Antibody variants against 7,8-dihydroneopterin aldolase

The target was 7,8-dihydroneopterin aldolase from Bacteroidales: MTTHYYIFLENVRFYSYHGVAPQETAIGNEFIINLRLKTDFGKATETDEVEDTVSYADIHAALKEEMDIPSKLLEHACGRIVKRLFRDFPKIREIEIKLSKRNPPMGADIDSAGVEMHCTRD

The starting binder was an antibody Fv, with VH and VL each numbered sequentially: VH: QVQLVQSGAEVKKPGASVKVSCKASGYTFLFVLYHWVRQAPGQGLEWMGRIIPRAGNTKYAPRLQDRVTMTRDTSTSTVYMELSSLRSEDTAVYYCAREPDLEIDYWGQGTTVTVSS VL: DVVMTQSPLSLPVTLGQPASISCKSSQSLRFNDDINDLNWFQQRPGQSPRRLIYEASNRASGVPDRFSGSGSGTDFTLKISRVEAEDVGVYYCMQMYYYPLTFGQGTRLEIK

The predicted pose of the binder on its target:
Amino acid sequence: MTTHYYIFLENVRFYSYHGVAPQETAIGNEFIINLRLKTDFGKATETDEVEDTVSYADIHAALKEEMDIPSKLLEHACGRIVKRLFRDFPKIREIEIKLSKRNPPMGADIDSAGVEMHCTRD
Amino acid sequence: QVQLVQSGAEVKKPGASVKVSCKASGYTFLFVLYHWVRQAPGQGLEWMGRIIPRAGNTKYAPRLQDRVTMTRDTSTSTVYMELSSLRSEDTAVYYCAREPDLEIDYWGQGTTVTVSS
Amino acid sequence: DVVMTQSPLSLPVTLGQPASISCKSSQSLRFNDDINDLNWFQQRPGQSPRRLIYEASNRASGVPDRFSGSGSGTDFTLKISRVEAEDVGVYYCMQMYYYPLTFGQGTRLEIK
Repeated sequence: MTTHYYIFLENVRFYSYHGVAPQETAIGNEFIINLRLKTDFGKATETDEVEDTVSYADIHAALKEEMDIPSKLLEHACGRIVKRLFRDFPKIREIEIKLSKRNPPMGADIDSAGVEMHCTRD
Repeated sequence: QVQLVQSGAEVKKPGASVKVSCKASGYTFLFVLYHWVRQAPGQGLEWMGRIIPRAGNTKYAPRLQDRVTMTRDTSTSTVYMELSSLRSEDTAVYYCAREPDLEIDYWGQGTTVTVSS
Repeated sequence: DVVMTQSPLSLPVTLGQPASISCKSSQSLRFNDDINDLNWFQQRPGQSPRRLIYEASNRASGVPDRFSGSGSGTDFTLKISRVEAEDVGVYYCMQMYYYPLTFGQGTRLEIK
């Protein structure tokens, strides 16, 4: 039997200063992260040991730290987050991340715009 | 222009502690991470740990985690590395380095720490 | 810990000739098909390390175009197309993909 284990964080909100427009870098924007992580916590389903899984609270702390460092491009911010999560959490095998900027200052009538990445480590 | 200026050379006895400073200028201090790396005489580079200046969060090399402490002072744009219970094998040049985009791009000039009886 | 293995450890080269340094990691440093977290630093005698290459193949600002990096996964190479006297020093590969961050042993480039 093959079982795939996932941890997810939904609609994680941050106020951050990513972007290139002066309004974005000076005033900031609300951003939303949706995150899905393929991990190996099958041992934790049997042992009930915290060390056998990945803490979503620790994942959130890492996200906050990276979002507090501005990037010009959302693609770059996502890349930083993915590398950080792989570095901090060796049990993570795959990362699905969507990073959205709410009410972007681009003149279009849209709710949000953003990027999505699907990453695996070898 | 980016600069990382470290404190001067130190001579210590075994069992003492040393605290090395690294002052940043020419950019926004809080927007990068800071690493400490040491190099024993004639040897390669060894990563000691890093600090994220906004929250002060640290990650240390497992071999040193019981003896190393990294701190920062945001008001002076300075990071610190303290190594306790010094031994002769801790004799090295200690470097600070910055990580702006998940890449280490600039290094301080180095601080020589000599541990001798 | 990810072990980074450089070869050769000592590299005597005639001025104007090419040089090549290998770096192998004990674990893959690749995420996505195109990105590898492998860095190269140069340390000239008596100086601090200086960044040469990031993400396996990207030349850092101010680095002469005679330096190039290549490789993927676990096998990486730094090349100097025509060695100059100022290239004397020790070259280190480094990974930042896993904690603890780890360096290769260094390759000492010398003019023979």

All structures and changes in binding were computed predictions, not laboratory measurements.

Under the first replacement, VH E99Y, predicted affinity fell sharply from that of the starting baseline. This CDR-H3 glutamate had formed a salt bridge with target R87, which a neutral tyrosine could not reproduce. The mutant could not be placed reliably on the target, so the lost charge pair was only a likely explanation.

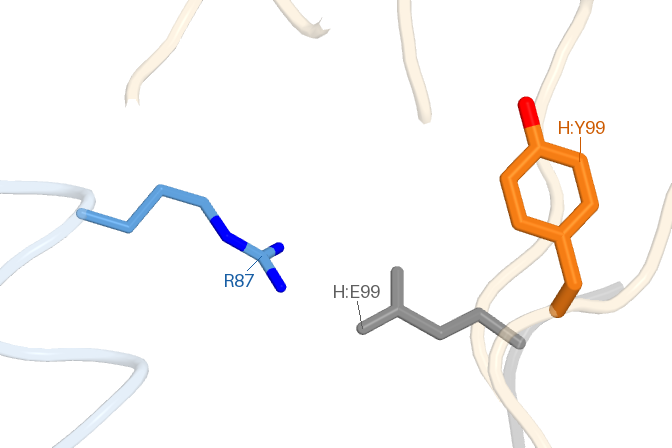
VH E99Y overlaid on the baseline pose near target R87, with the old side chain gray, the new one orange and the target residue blue. The close-ups each come from a single predicted structure, whose polar contacts are dashed; a bond that most other predictions lack is treated as absent in the text.

In CDR-H2, VH I52V greatly increased predicted affinity and gave a new baseline. Valine, one carbon smaller, rested against target E65 as isoleucine had. Farther away, VL R30 and N32 gained hydrogen bonds to the target backbone at D122 and T120, respectively. The smaller residue may have let the Fv settle differently, although its own contact did not explain the gain.

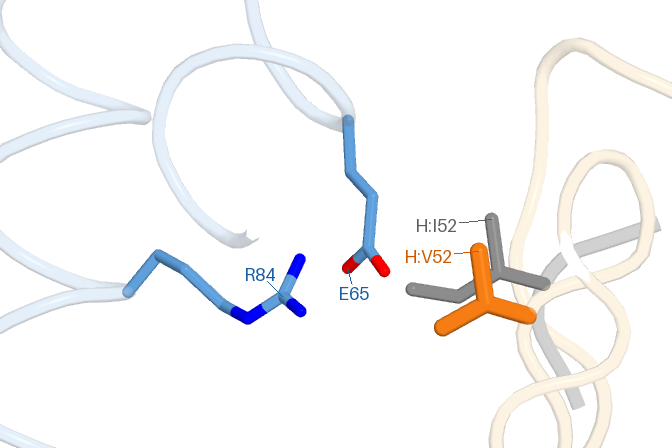
VH I52V with target E65 and R84.

The VH E99Y mutant, made again in this background, was predicted to associate far less readily than the baseline. Once more, removing the salt-bridge partner of target R87 left no dependable model of the complex.

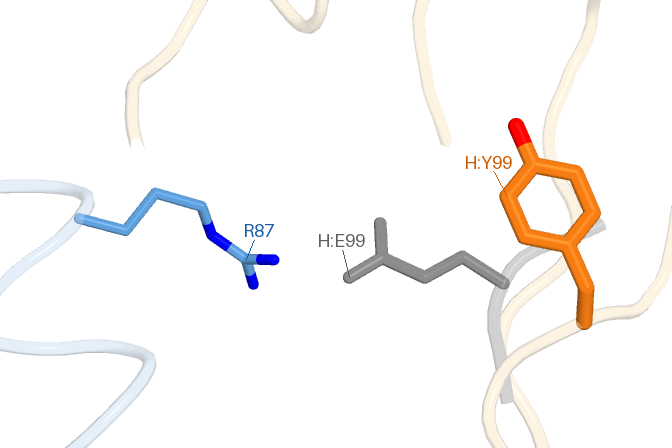
VH E99Y with target R87.

With VL Y98H in CDR-L3, modelled affinity dropped steeply. Tyrosine had hydrogen-bonded to target R121, whereas the shorter histidine found no lasting partner. Its neighbors gained some packing, but both recently acquired bonds to the target backbone disappeared, as did the packing of VL M96 against target R87. The cost may have come from this wider disturbance.

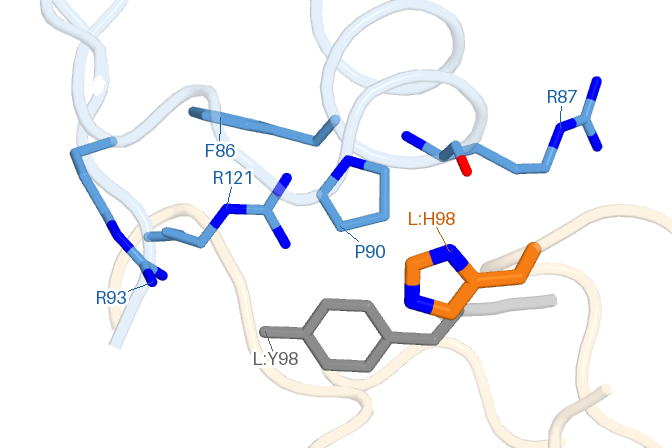
VL Y98H with target F86, R87, P90, R93 and R121.

The VH A55S replacement in CDR-H2 raised predicted affinity and was carried forward. Alanine had only grazed target E65; serine lay against it and formed a hydrogen bond, a natural pairing of hydroxyl and carboxylate that plausibly helped. Salt bridges also appeared from VH R50 to target D88 and from VH D101 to target R80. VL Y98 lost its hydrogen bond to target R121, suggesting that this bond was dispensable.

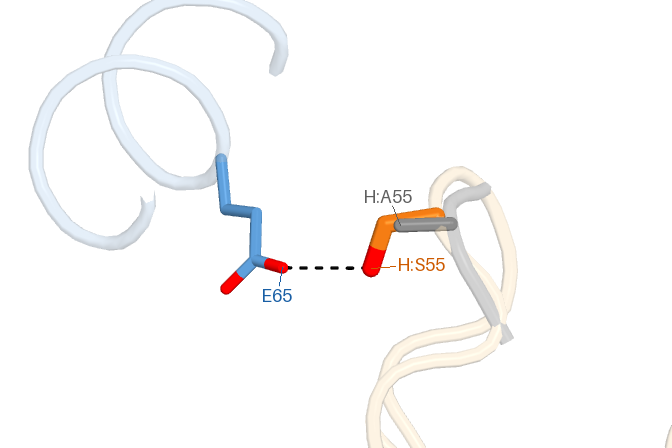
VH A55S with target E65.

The VH L102K mutant was expected to bind about as well as the baseline and was not kept. Lysine preserved this CDR-H3 position's packing against target K83 and R80 and its backbone hydrogen bond to R87. It added a salt bridge to target E66 but approached the positive R84, while the bridges from VH D101 and E103 were lost. Gains and losses may have cancelled.

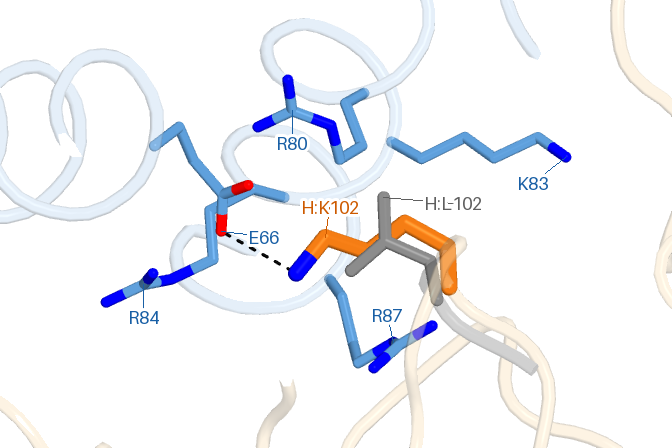
VH L102K with target E66, R80, K83, R84 and R87.

Under the adjacent replacement, VH E103R, computed affinity hardly moved, and the baseline stood. A salt bridge with target K83 gave way to two neighboring positive charges, and VH D101 again lost its bridge to target R80. Neither pair seemed essential, although the contacts did not explain why like charges were tolerated.

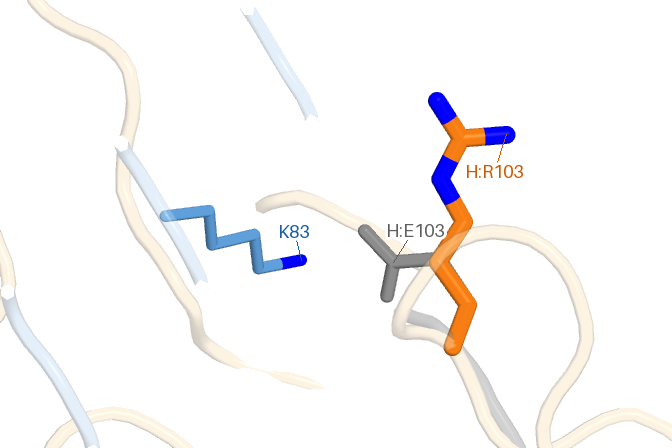
VH E103R with target K83.

The combination VH F31N/VL M96N/VL Y98E greatly decreased predicted affinity. In CDR-H1, phenylalanine against target P70 became asparagine against I69. In CDR-L3, methionine had engaged target R87 through packing and a backbone hydrogen bond, and tyrosine had covered target P90 and R121; their polar successors made only glancing contact. Lost packing was a plausible cause, but no single replacement could be blamed.

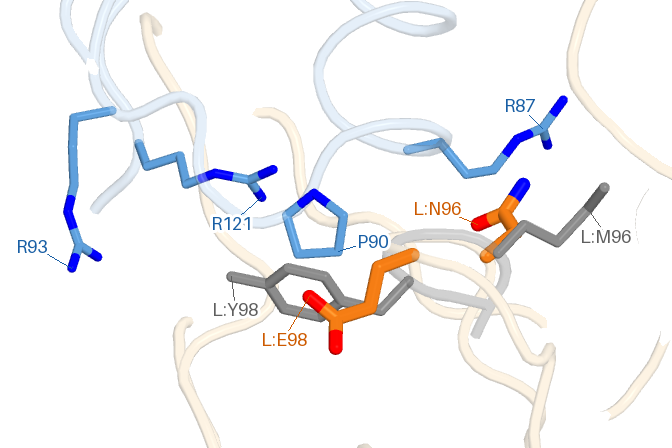
VL M96N/Y98E with target R87, P90, R93 and R121.

The VH D101G/VH E103T/VL F31L mutant was predicted to associate less readily than the baseline. The VH replacements removed salt bridges to target R80 and K83. In CDR-L1, leucine kept contact with target F86 but exchanged K83 and R121 for V82. Hydrogen bonds to target R87, T120 and D122 were lost elsewhere. Because both bridges had earlier been lost without evident cost, suspicion fell on the missing ring or a more flexible CDR-H3, though neither was tested alone.

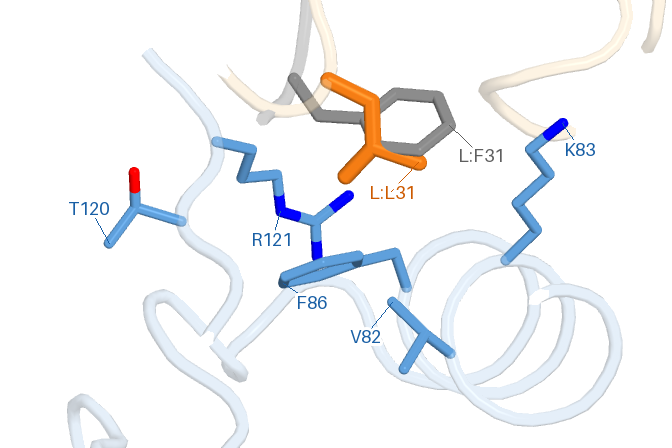
VL F31L with target V82, K83, F86, T120 and R121.

With VL D37E in CDR-L1, predicted affinity stayed about level, and aspartate was retained. It had only brushed target K83 and R87, whereas the longer glutamate packed against K83 and formed a salt bridge with it. Loss of the bridge between VH D101 and target R80 accompanied this gain, and the new charge pair brought no net benefit.

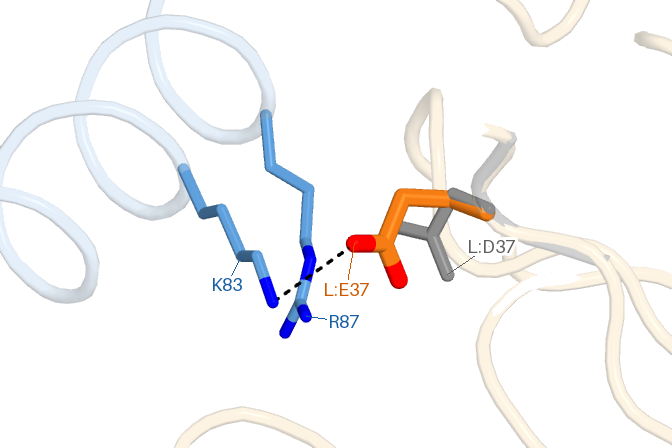
VL D37E with target K83 and R87.

In CDR-L3, VL Y99W lowered modelled affinity. Tryptophan lay against target R87 and D88, as tyrosine had, and added a hydrogen bond to D88. However, VH R50 lost its bridge to that aspartate, VH S55 its packing against target E65, and VH L102 its backbone bond to target R87. The larger ring may have displaced the VH loops.

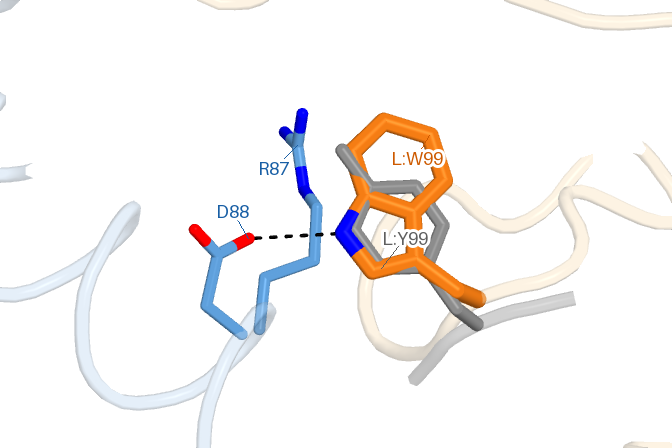
VL Y99W with target R87 and D88.

The VH P100E/VL Y98Q/VL Y99L mutant was predicted to bind more readily and became the baseline. VH position 100 gave up its backbone hydrogen bond to target R80, and VL Q98 kept contact with target P90 but not R121. VL L99 preserved packing against target R87 and D88 and added a backbone-to-backbone hydrogen bond with R87, while VL D37 now bridged target K83 and R87. Smaller CDR-L3 side chains may have allowed a closer fit, but the gain belonged to the replacements as a set.

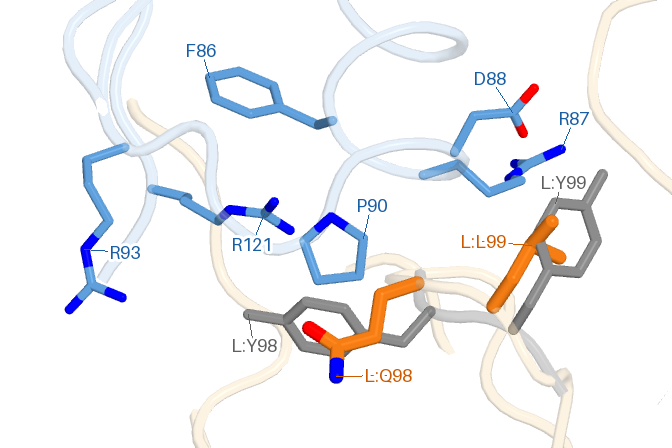
VL Y98Q/Y99L with target F86, R87, D88, P90, R93 and R121.

Under VH L102V, expected affinity was essentially unchanged, and leucine stayed. Valine maintained the packing against target R80 and K83 and the backbone bond to R87. Lysine had done likewise, suggesting that these shared contacts mattered more than the particular side chain.

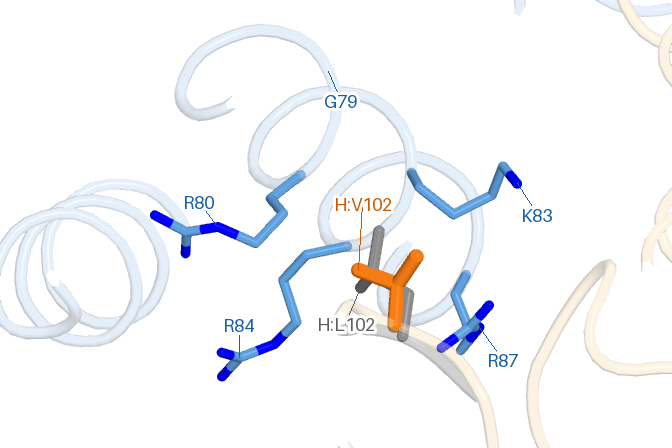
VH L102V with target G79, R80, K83, R84 and R87.

Together, VH S55G/VL D37E/VL M96W reduced predicted affinity. Glycine gave up serine's hydrogen bond and packing with target E65. VL E37 kept the bridges to target K83 and R87, and VL W96 kept methionine's contacts with R87, but VL L99 no longer packed against that arginine. The missing hydroxyl or the bulky tryptophan could have contributed; the mutant did not separate their effects.

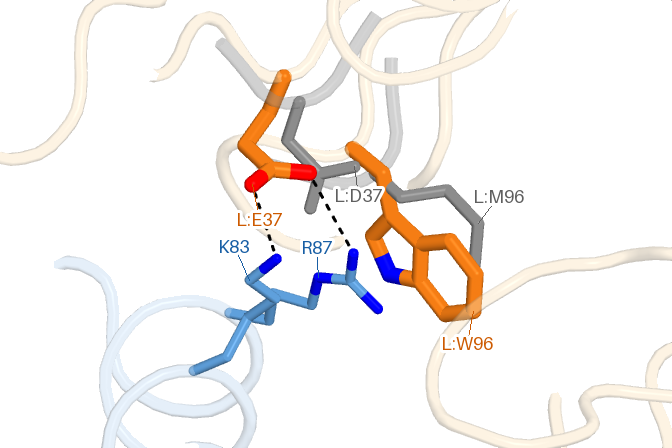
VL D37E/M96W with target K83 and R87.

The VL N32Q mutant was modelled to associate about as readily as the baseline and was not adopted. Both CDR-L1 residues rested against target C119 and hydrogen-bonded to the backbone of T120 through main chain and side chain. The target strand apparently accommodated either amide.

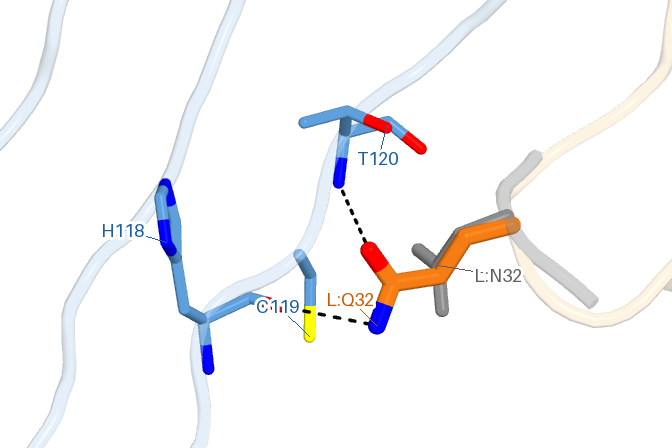
VL N32Q with target H118, C119 and T120.

The best design carried VH I52V/A55S/P100E and VL Y98Q/Y99L, had a confidently modelled interface, and was predicted to bind far better than the start: VH: QVQLVQSGAEVKKPGASVKVSCKASGYTFLFVLYHWVRQAPGQGLEWMGRIVPRSGNTKYAPRLQDRVTMTRDTSTSTVYMELSSLRSEDTAVYYCAREEDLEIDYWGQGTTVTVSS VL: DVVMTQSPLSLPVTLGQPASISCKSSQSLRFNDDINDLNWFQQRPGQSPRRLIYEASNRASGVPDRFSGSGSGTDFTLKISRVEAEDVGVYYCMQMYQLPLTFGQGTRLEIK

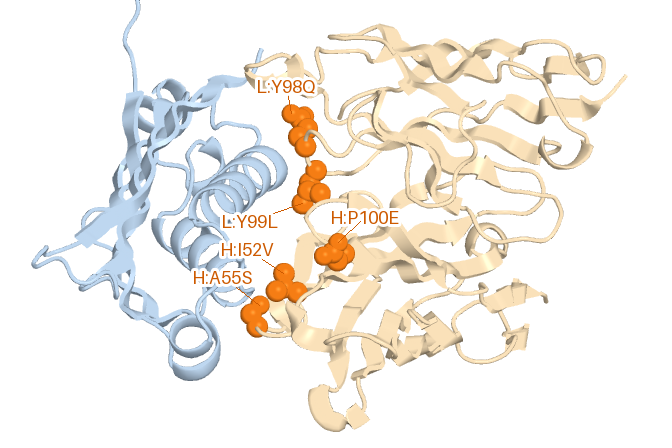
The final complex, with the target pale blue, the binder pale orange and side chains that differ from the start as orange spheres.

The predictions favored a binder organized around R87 on a basic helix of the target, with glutamate at VH 99, an acidic residue at VL 37, and packing and backbone hydrogen bonds from VH 102, VL 96 and VL 99. At target E65, they favored a compact valine at VH 52 and a hydroxyl at VH 55. Along target C119 to D122, the better designs kept hydrogen bonds from VL R30 and an amide at VL 32, with phenylalanine between them. Glutamine and leucine at VL 98 and 99 were favored in combination with VH E100, while VH 102 and 103 tolerated changes of charge.

The predictions argued against tyrosine at VH 99, histidine at VL 98 and tryptophan at VL 99. Less certainly, they argued against combinations that stripped packing from VH 31, VL 31 or VL 96, or removed the VH 55 hydroxyl. An added salt bridge or hydrogen bond was not enough on its own to ensure better predicted binding.